# Nanobody replacements against a Nocardia polyketide cyclase / dehydrase and lipid transport protein

The target is a Nocardia polyketide cyclase / dehydrase and lipid transport protein, or possibly one domain of it.

Target sequence: MTVVKIVGECAASAESAFRYVNDYRNLPRFLHGIQSFTPVGSRTEGVGAVFDGTMKLGPATLHSRVEVVRWEEGAAIGIKSIKGFDLESTFLFHPRGEDRSTVDAIVDYRVPGGLAGKALGRTIEPFVKIAVKHTNDNLLRQIAEFHARGAA

Starting nanobody, numbered sequentially along the chain: QVKLEESGGGSVQAGGSLRLSCAASGHTFSDYLMGWFRQVPGKEREGVARINTVFGRTWYADSVRDRFTISQDNAKNTVYLQMNSLKLEDTAIYYCTLDDLVTVVSPDDPDVWGQGTQVTVSS

Backbone model:
Amino acid sequence: MTVVKIVGECAASAESAFRYVNDYRNLPRFLHGIQSFTPVGSRTEGVGAVFDGTMKLGPATLHSRVEVVRWEEGAAIGIKSIKGFDLESTFLFHPRGEDRSTVDAIVDYRVPGGLAGKALGRTIEPFVKIAVKHTNDNLLRQIAEFHARGAA
Amino acid sequence: QVKLEESGGGSVQAGGSLRLSCAASGHTFSDYLMGWFRQVPGKEREGVARINTVFGRTWYADSVRDRFTISQDNAKNTVYLQMNSLKLEDTAIYYCTLDDLVTVVSPDDPDVWGQGTQVTVSS
């Protein structure tokens, strides 16, 4: 069981941060290692939206089908895997002023049991650390740019 | 700083049950990885159970799976370890642990440790 949390100060309102992350088309722009993130069906936001995602972490390629299980406008977006690589994740958006917010990204993932799962976990762990840092830096920069373009 | 206070340790006969509690205080958020490690004197500390307080997701060591249950009360910033069907080999000092989730968390080196509580299982 590996849990990752990052907390980022963002030069954008919580509303702008939420809007940027809520648009699934933006996820490949900031999720380090993401190869695809594609809707399954017509719903693309809110609880019940389903996506197929593929991510490369070093030598490993991980595939998950995820469902949005938490959606609080302006405040939270959470997903949980329903197939493939076991994960649950949420973004939290905390207002800190008119043009400032804190964005938390929390990921909980689990490798399969047994020796093969333990080997996978050890293999991806250093790349997860890299991906988390790059994702956070990209996300905060991209949200700030989005906010500055007047999307507020 | 977050501080951890354990309770509920003691002595019990094999096959019996105990419930450990760990209250977190100080600067606390609902976003933690909390759990329990144990240490038999002369051996390395080992992870027993963990819970992600954000999602309620749990992890158990193979040696305690299906006998121990970790749970949380977020309103009280408290986690519990229900230990059933206790065995002689469960005798150890049990430590509550907490990781404040800032980066990738290693399950082998928690940030915050309680003082420990003794659990003794006798035949």
């Amino acid at each position: 069981m590996t849990v990752v949390k990052i907390v980022g100060e963002c030069a954008a309102s919580a509303e702008s941060a939420f809007r940027y992350v809520n648009d699934y088309r933006n996820l490949p722009r900031f999720l380090h290692g993401i190869q695809s993130f594609t809707p399954v069906g017509s719903r693309t936001e809110g609880v019940g939206a389903v996506f197929d995602g593929t991510m490369k972490l070093g030598p490993a390629t991980l595939h998950s089908r995820v469902e949005v299980v938490r959606w609080e406008e302006g405040a939270a977006i959470g997903i949980k895997s329903i197939k493939g690589f076991d994960l649950e994740s949420t973004f939290l958006f905390h207002p800190r002023g008119e043009d400032r917010s804190t964005v938390d990204a929390i990921v909980d993932y689990r490798v399969p049991g047994g020796l093969a799962g333990k080997a996978l976990g050890r293999t991806i762990e250093p790349f997860v650390k890299i991906a988390v840092k790059h994702t956070n830096d990209n996300l905060l920069r991209q949200i700030a740019e989005f906010h500055a373009r007047g999307a507020a | 700083q977050v501080k951890l206070e354990e309770s509920g340790g003691g002595s019990v006969q094999a096959g019996g049950s105990l419930r450990l509690s760990c209250a977190a205080s100080g600067h606390t958020f609902s976003d933690y990885l909390m759990g329990w490690f144990r240490q038999v004197p002369g051996k390395e500390r080992e992870g027993v159970a963990r819970i992600n307080t954000v999602f309620g997701r749990t992890w158990y060591a193979d040696s305690v799976r299906d006998r121990f249950t970790i749970s949380q009360d977020n309103a009280k910033n408290t986690v519990y370890l229900q230990m059933n069907s206790l065995k002689l080999e469960d005798t150890a000092i049990y430590y509550c642990t907490l990781d404040d989730l800032v980066t990738v968390v290693s399950p082998d080196d928690p940030d915050v440790w309680g003082q420990g509580t003794q659990v003794t299982v006798s035949s």

All structures and binding effects are predictions from modelled interfaces, not measurements.

## CDR3 near target K5

The first design makes the replacements D100E/V102T in the binder. D100 has no stable contact, and V102 only grazes target K5 and I6. The pair is predicted to strengthen binding, and this design becomes the parent sequence. E100 also lacks a stable contact and T102 only grazes target K5, so the contacts do not explain the gain.

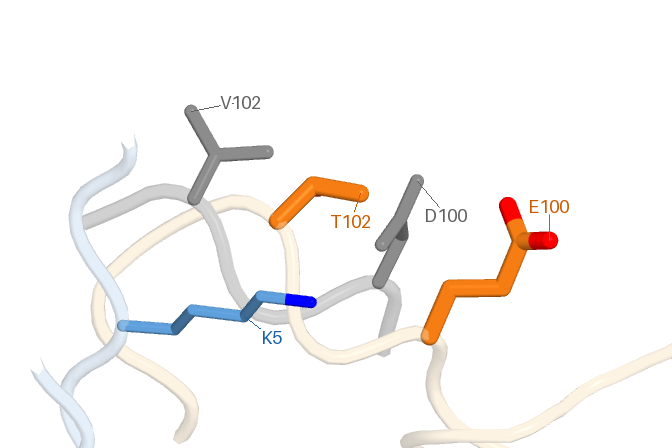
D100E/V102T near target K5, with old side chains gray, new ones orange and target residues blue. These views use one predicted model apiece and draw its polar contacts as dashes; the text counts only contacts that most of the models share.

## CDR2 and neighbouring loops near target M1 and D108

In R57Q/V105D, the outgoing R57 forms salt bridges with target D86 and D108 and lies against E88, while binder V105 brushes target V3. The result is a large predicted loss. The complex cannot be modelled reliably, so the new contacts are unknown. Removing a positive charge from an acidic patch is a plausible cause, though V105D may contribute.

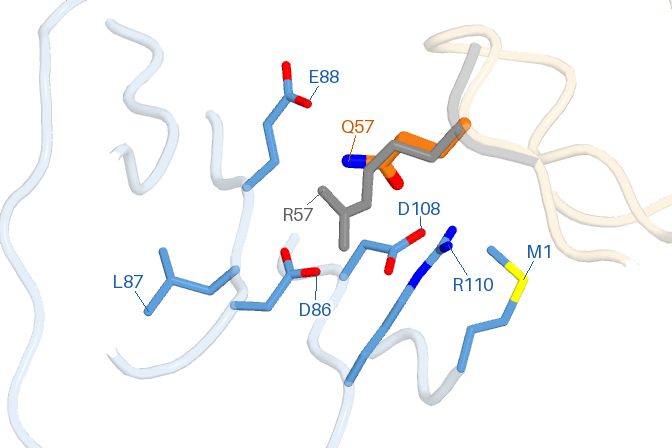
R57Q overlaid on the parent pose, with target D86, E88 and D108.

L33F/T58S alters L33, in marginal contact with target M1, and T58, which has a backbone hydrogen bond to target R110. This design is expected to be a much weaker binder. No dependable pose emerges. The larger phenylalanine may fit poorly, but its effect cannot be separated from that of the serine.

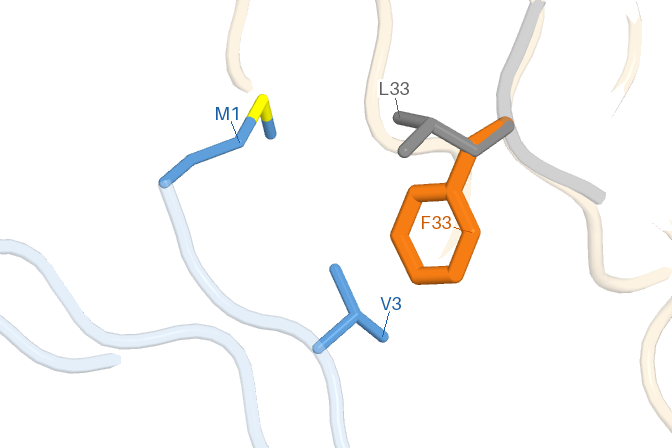
L33F overlaid on the parent pose, with target M1 and V3.

N52I/D99N replaces N52, which hydrogen-bonds to target D108, and D99, which has no lasting contact. It is predicted to strengthen binding greatly and is carried forward. I52 rests against target M1, V3 and D108, while N99 still finds no partner. Binder R50 now reaches target M1, and binder D31 meets target I106 while approaching the like-charged target D104. Broader nonpolar packing probably outweighs the lost hydrogen bond, although neither replacement is tested alone.

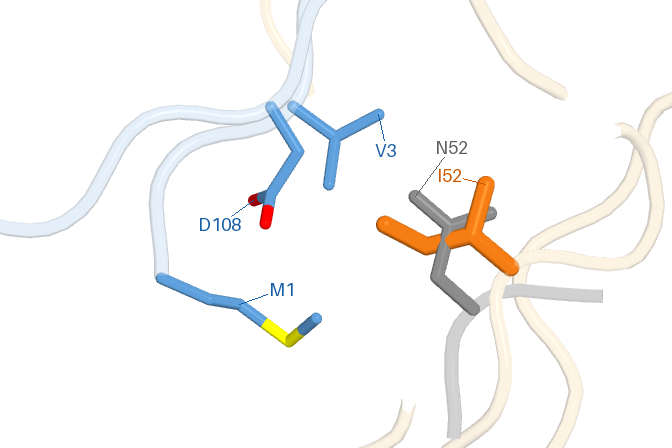
N52I with target M1, V3 and D108.

R57E/L101R reverses the charge that pairs with target D86 and D108, and replaces a leucine lying against target V3, K5 and I106. The combination is predicted to be very harmful. Its placement on the target is uncertain. Glutamate would probably be repelled by the acidic patch, and arginine would bring a positive charge near target K5; either could account for the loss.

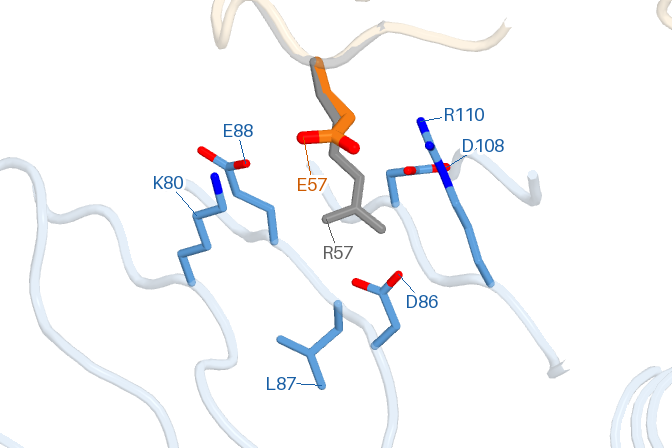
R57E overlaid on the parent pose, with target D86, E88 and D108.

## CDR2 and CDR3 along the target strands

Before V54F/T103L, binder V54 contacts target I106, and T103 shares a main-chain hydrogen bond with target K5. The replacements are predicted to be harmless but bring no gain, so the parent sequence stays. F54 extends to target T90 and L92, and L103 keeps the hydrogen bond while touching target I6. Nearby contacts shift both ways: binder F55, for example, exchanges target T90 for V107, and binder D31 leaves target I106. These changes may cancel.

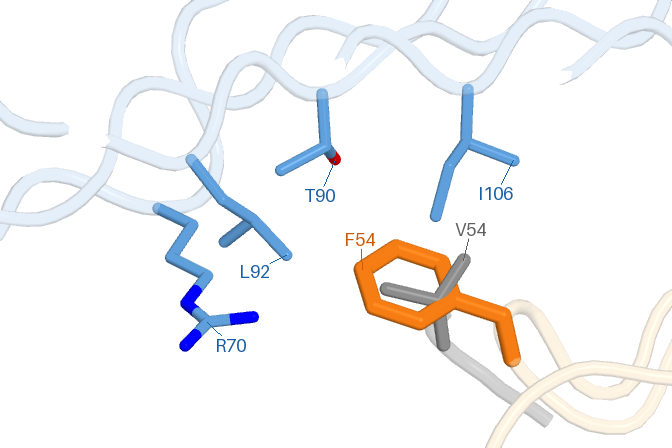
V54F with target T90, L92 and I106.

V104D changes a binder valine that leans on target K129. A predicted gain follows, and the replacement joins the parent sequence. The new aspartate has no persistent contact. Elsewhere, binder F55 gains target V107 and R57 adds a salt bridge to target E88, while binder L101 loses target I106. A negative charge may suit the surroundings of a lysine, but no direct contact establishes this.

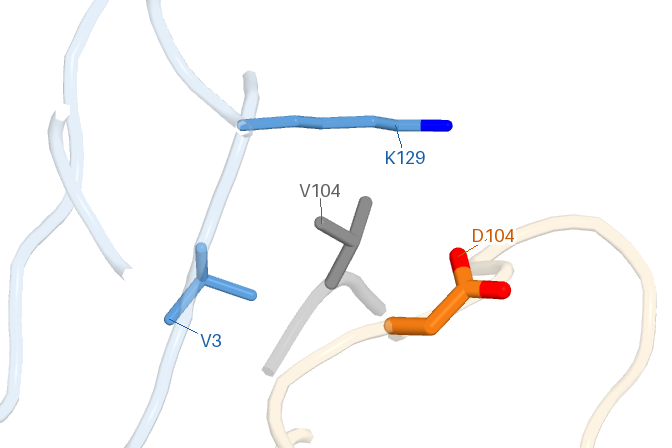
Binder V104D with target V3 and K129.

T103S trims a threonine that bonds through its backbone to target K5 and touches target I6. Predicted binding is essentially unchanged, and T103 is retained. Serine loses the I6 contact but preserves the hydrogen bond. Together with the leucine variant, this suggests that the backbone matters more here than the side chain.

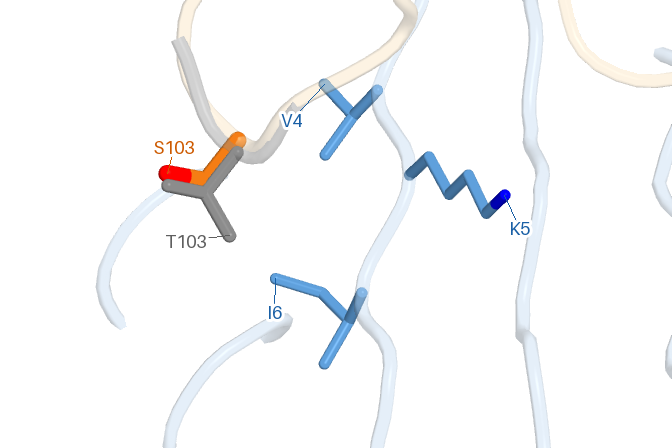
T103S with target V4, K5 and I6.

F55P/V105T removes an aromatic ring spanning target E88, S89, T90, I106, V107 and D108, along with a valine set against target V3. The design is expected to be a weaker binder. P55 reaches only target E88, which loses its salt bridge to binder R57. T105 stays against target V3 and adds a hydrogen bond to its backbone, making the missing ring the likelier cause.

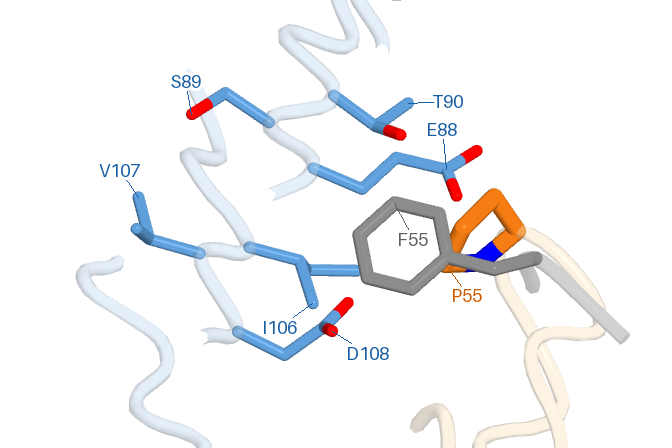
F55P with target E88 to T90 and I106 to D108.

F55S alone takes the same ring away from those two target strands. It is predicted to weaken binding. Serine only skims target E88 and T90, and a new contact between binder V54 and target L92 apparently does not compensate. Both replacements of F55 suggest that this surface favors a large, flat side chain.

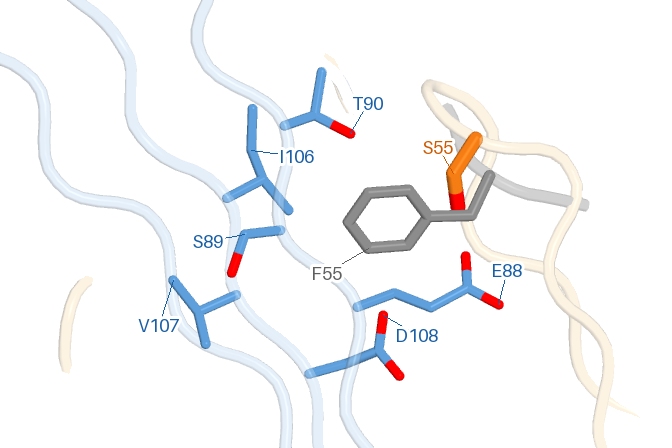
F55S with target E88 to T90 and I106 to D108.

## CDR1 and CDR2 at the target's N-terminal segment

D31R/R50F replaces D31, which forms a salt bridge with target K5 close to target D104, and R50, which lies against target M1. The predicted loss is large. R31 contacts target L92 and I106 instead of pairing with K5, and F50 still meets target M1. Binder F55, R57 and V105 also lose interactions. The broken salt bridge may matter, but the replacement of R50 could be responsible as well.

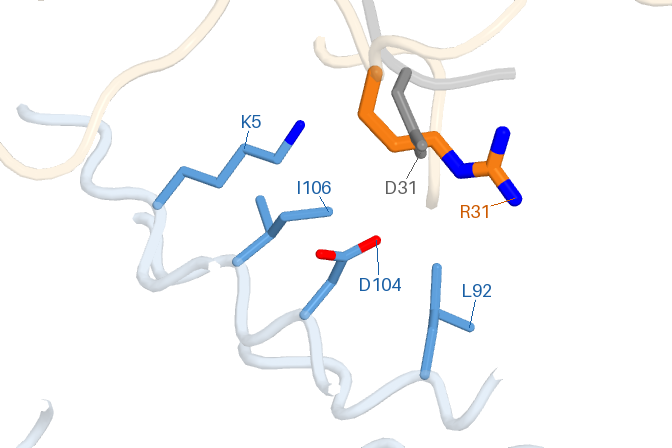
D31R with target K5, L92, D104 and I106.

Both binder residues changed in L33E/R50S rest against target M1. This pair is predicted to be strongly harmful. The model yields no trustworthy arrangement of the complex. A charged glutamate and a short serine probably offer methionine less nonpolar surface than leucine and the long stem of arginine do.

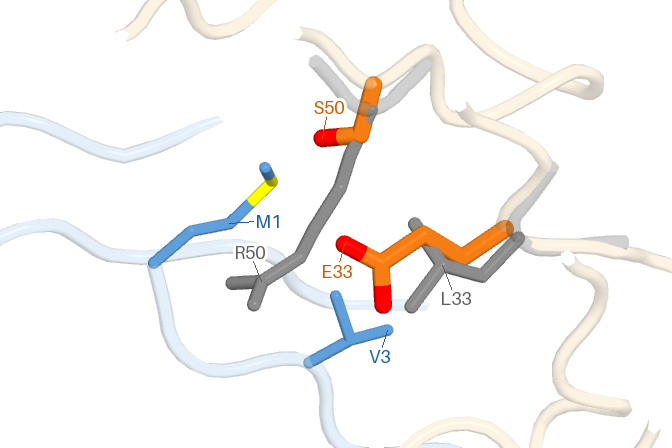
L33E/R50S with target M1 and V3.

## CDR3 and the backbone of target K5

T102Q lengthens a residue that, in the current parent sequence, shares a main-chain hydrogen bond with target K5. The replacement is predicted to be harmful. Q102 keeps that bond, so the contacts leave the loss unexplained.

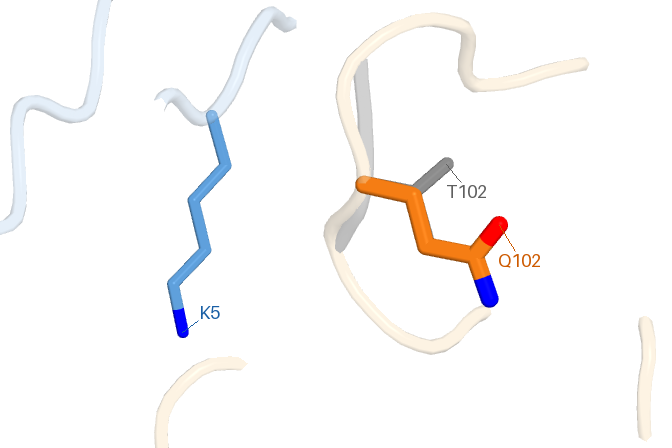
T102Q with target K5.

T102V restores the starting residue at the same backbone link to target K5. It is predicted to weaken binding sharply. V102 makes only a glancing contact, and both it and T103 lose their hydrogen bonds to target K5. Binder F55 also leaves target V107. Valine resembles threonine in shape but lacks its hydroxyl, which suggests that this polar group helps position the loop.

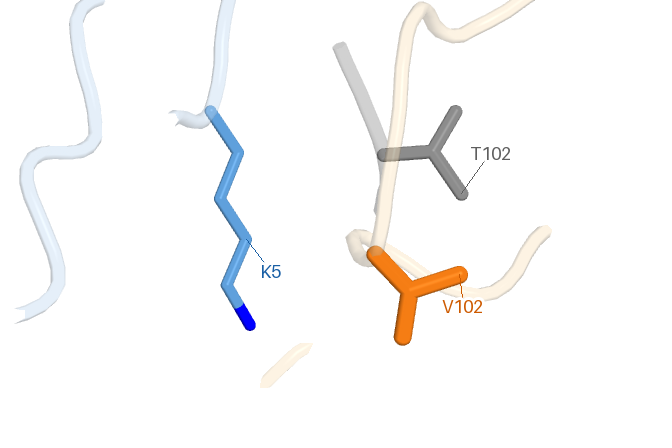
T102V with target K5, the parent binder overlaid on the new pose.

T102Y/V105R changes that threonine, bonded to target K5, together with the valine against target V3. The design is expected to be a far weaker binder. Y102 lies against target K5, but the backbone bonds from positions 102 and 103 disappear, and R105 has no stable contact. The bulkier residues may disturb the pairing of CDR3 with the target strand, although their shares are unresolved.

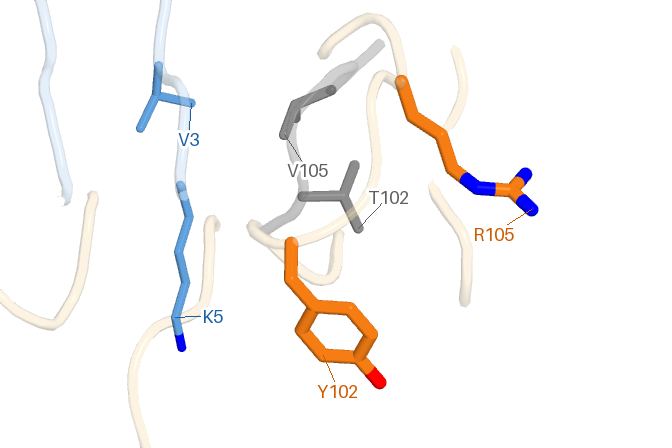
T102Y/V105R with target V3 and K5.

## CDR2 beside target M1 and R110

R50F/T58V alters the arginine against target M1 and the threonine with a backbone hydrogen bond to target R110. A large predicted loss results. V58 preserves the bond, but F50 scarcely reaches target M1, and binder F55 and V105 lose target V107 and V3, respectively. Every design replacing R50 fares much worse, which implicates that position without isolating it.

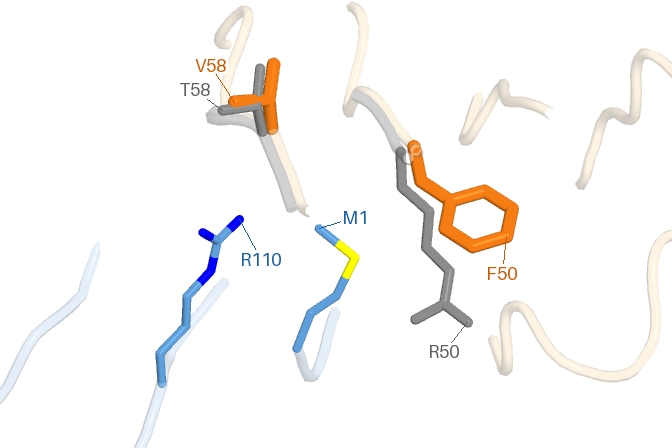
R50F/T58V with target M1 and R110.

## The interface as a whole

The best design carries N52I/D99N/D100E/V102T/V104D. Its interface is modelled with confidence, and it is expected to be a much stronger binder than the starting nanobody.

Final sequence: QVKLEESGGGSVQAGGSLRLSCAASGHTFSDYLMGWFRQVPGKEREGVARIITVFGRTWYADSVRDRFTISQDNAKNTVYLQMNSLKLEDTAIYYCTLNELTTDVSPDDPDVWGQGTQVTVSS

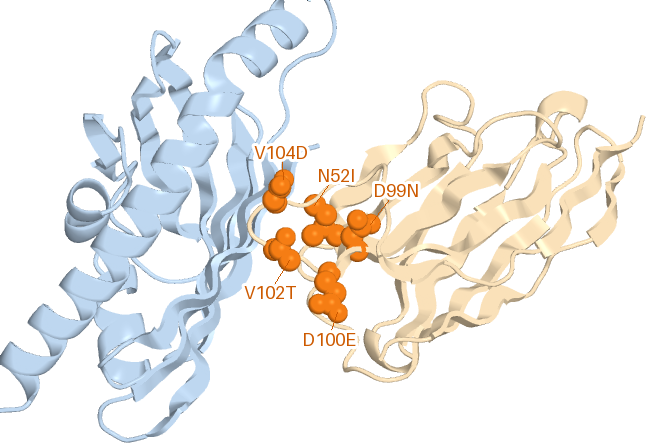
The final complex, with the target pale blue, the binder pale orange and side chains that differ from the start as orange spheres.

In CDR2, the predictions favor a broad aromatic side chain at position 55, across the target strands bearing T90 and I106. Paired replacements also point to a positive residue at 57 facing target D86, E88 and D108, and to nonpolar surface around target M1 from binder L33, R50 and I52. They are consistent with keeping an acid at 31 for target K5.

In CDR3, the predictions favor backbone pairing with target K5, supported by threonine at 102, and aspartate over valine at binder position 104. Uncharged residues at 101 and 105 appear to suit target V3, though this too rests on paired replacements. Positions 54 and 103 tolerate the alternatives tried.

The predictions argue against shrinking F55 or replacing T102 and, less conclusively, against removing R50, losing the charges at 31 or 57, or adding charge at 33, 101 or 105.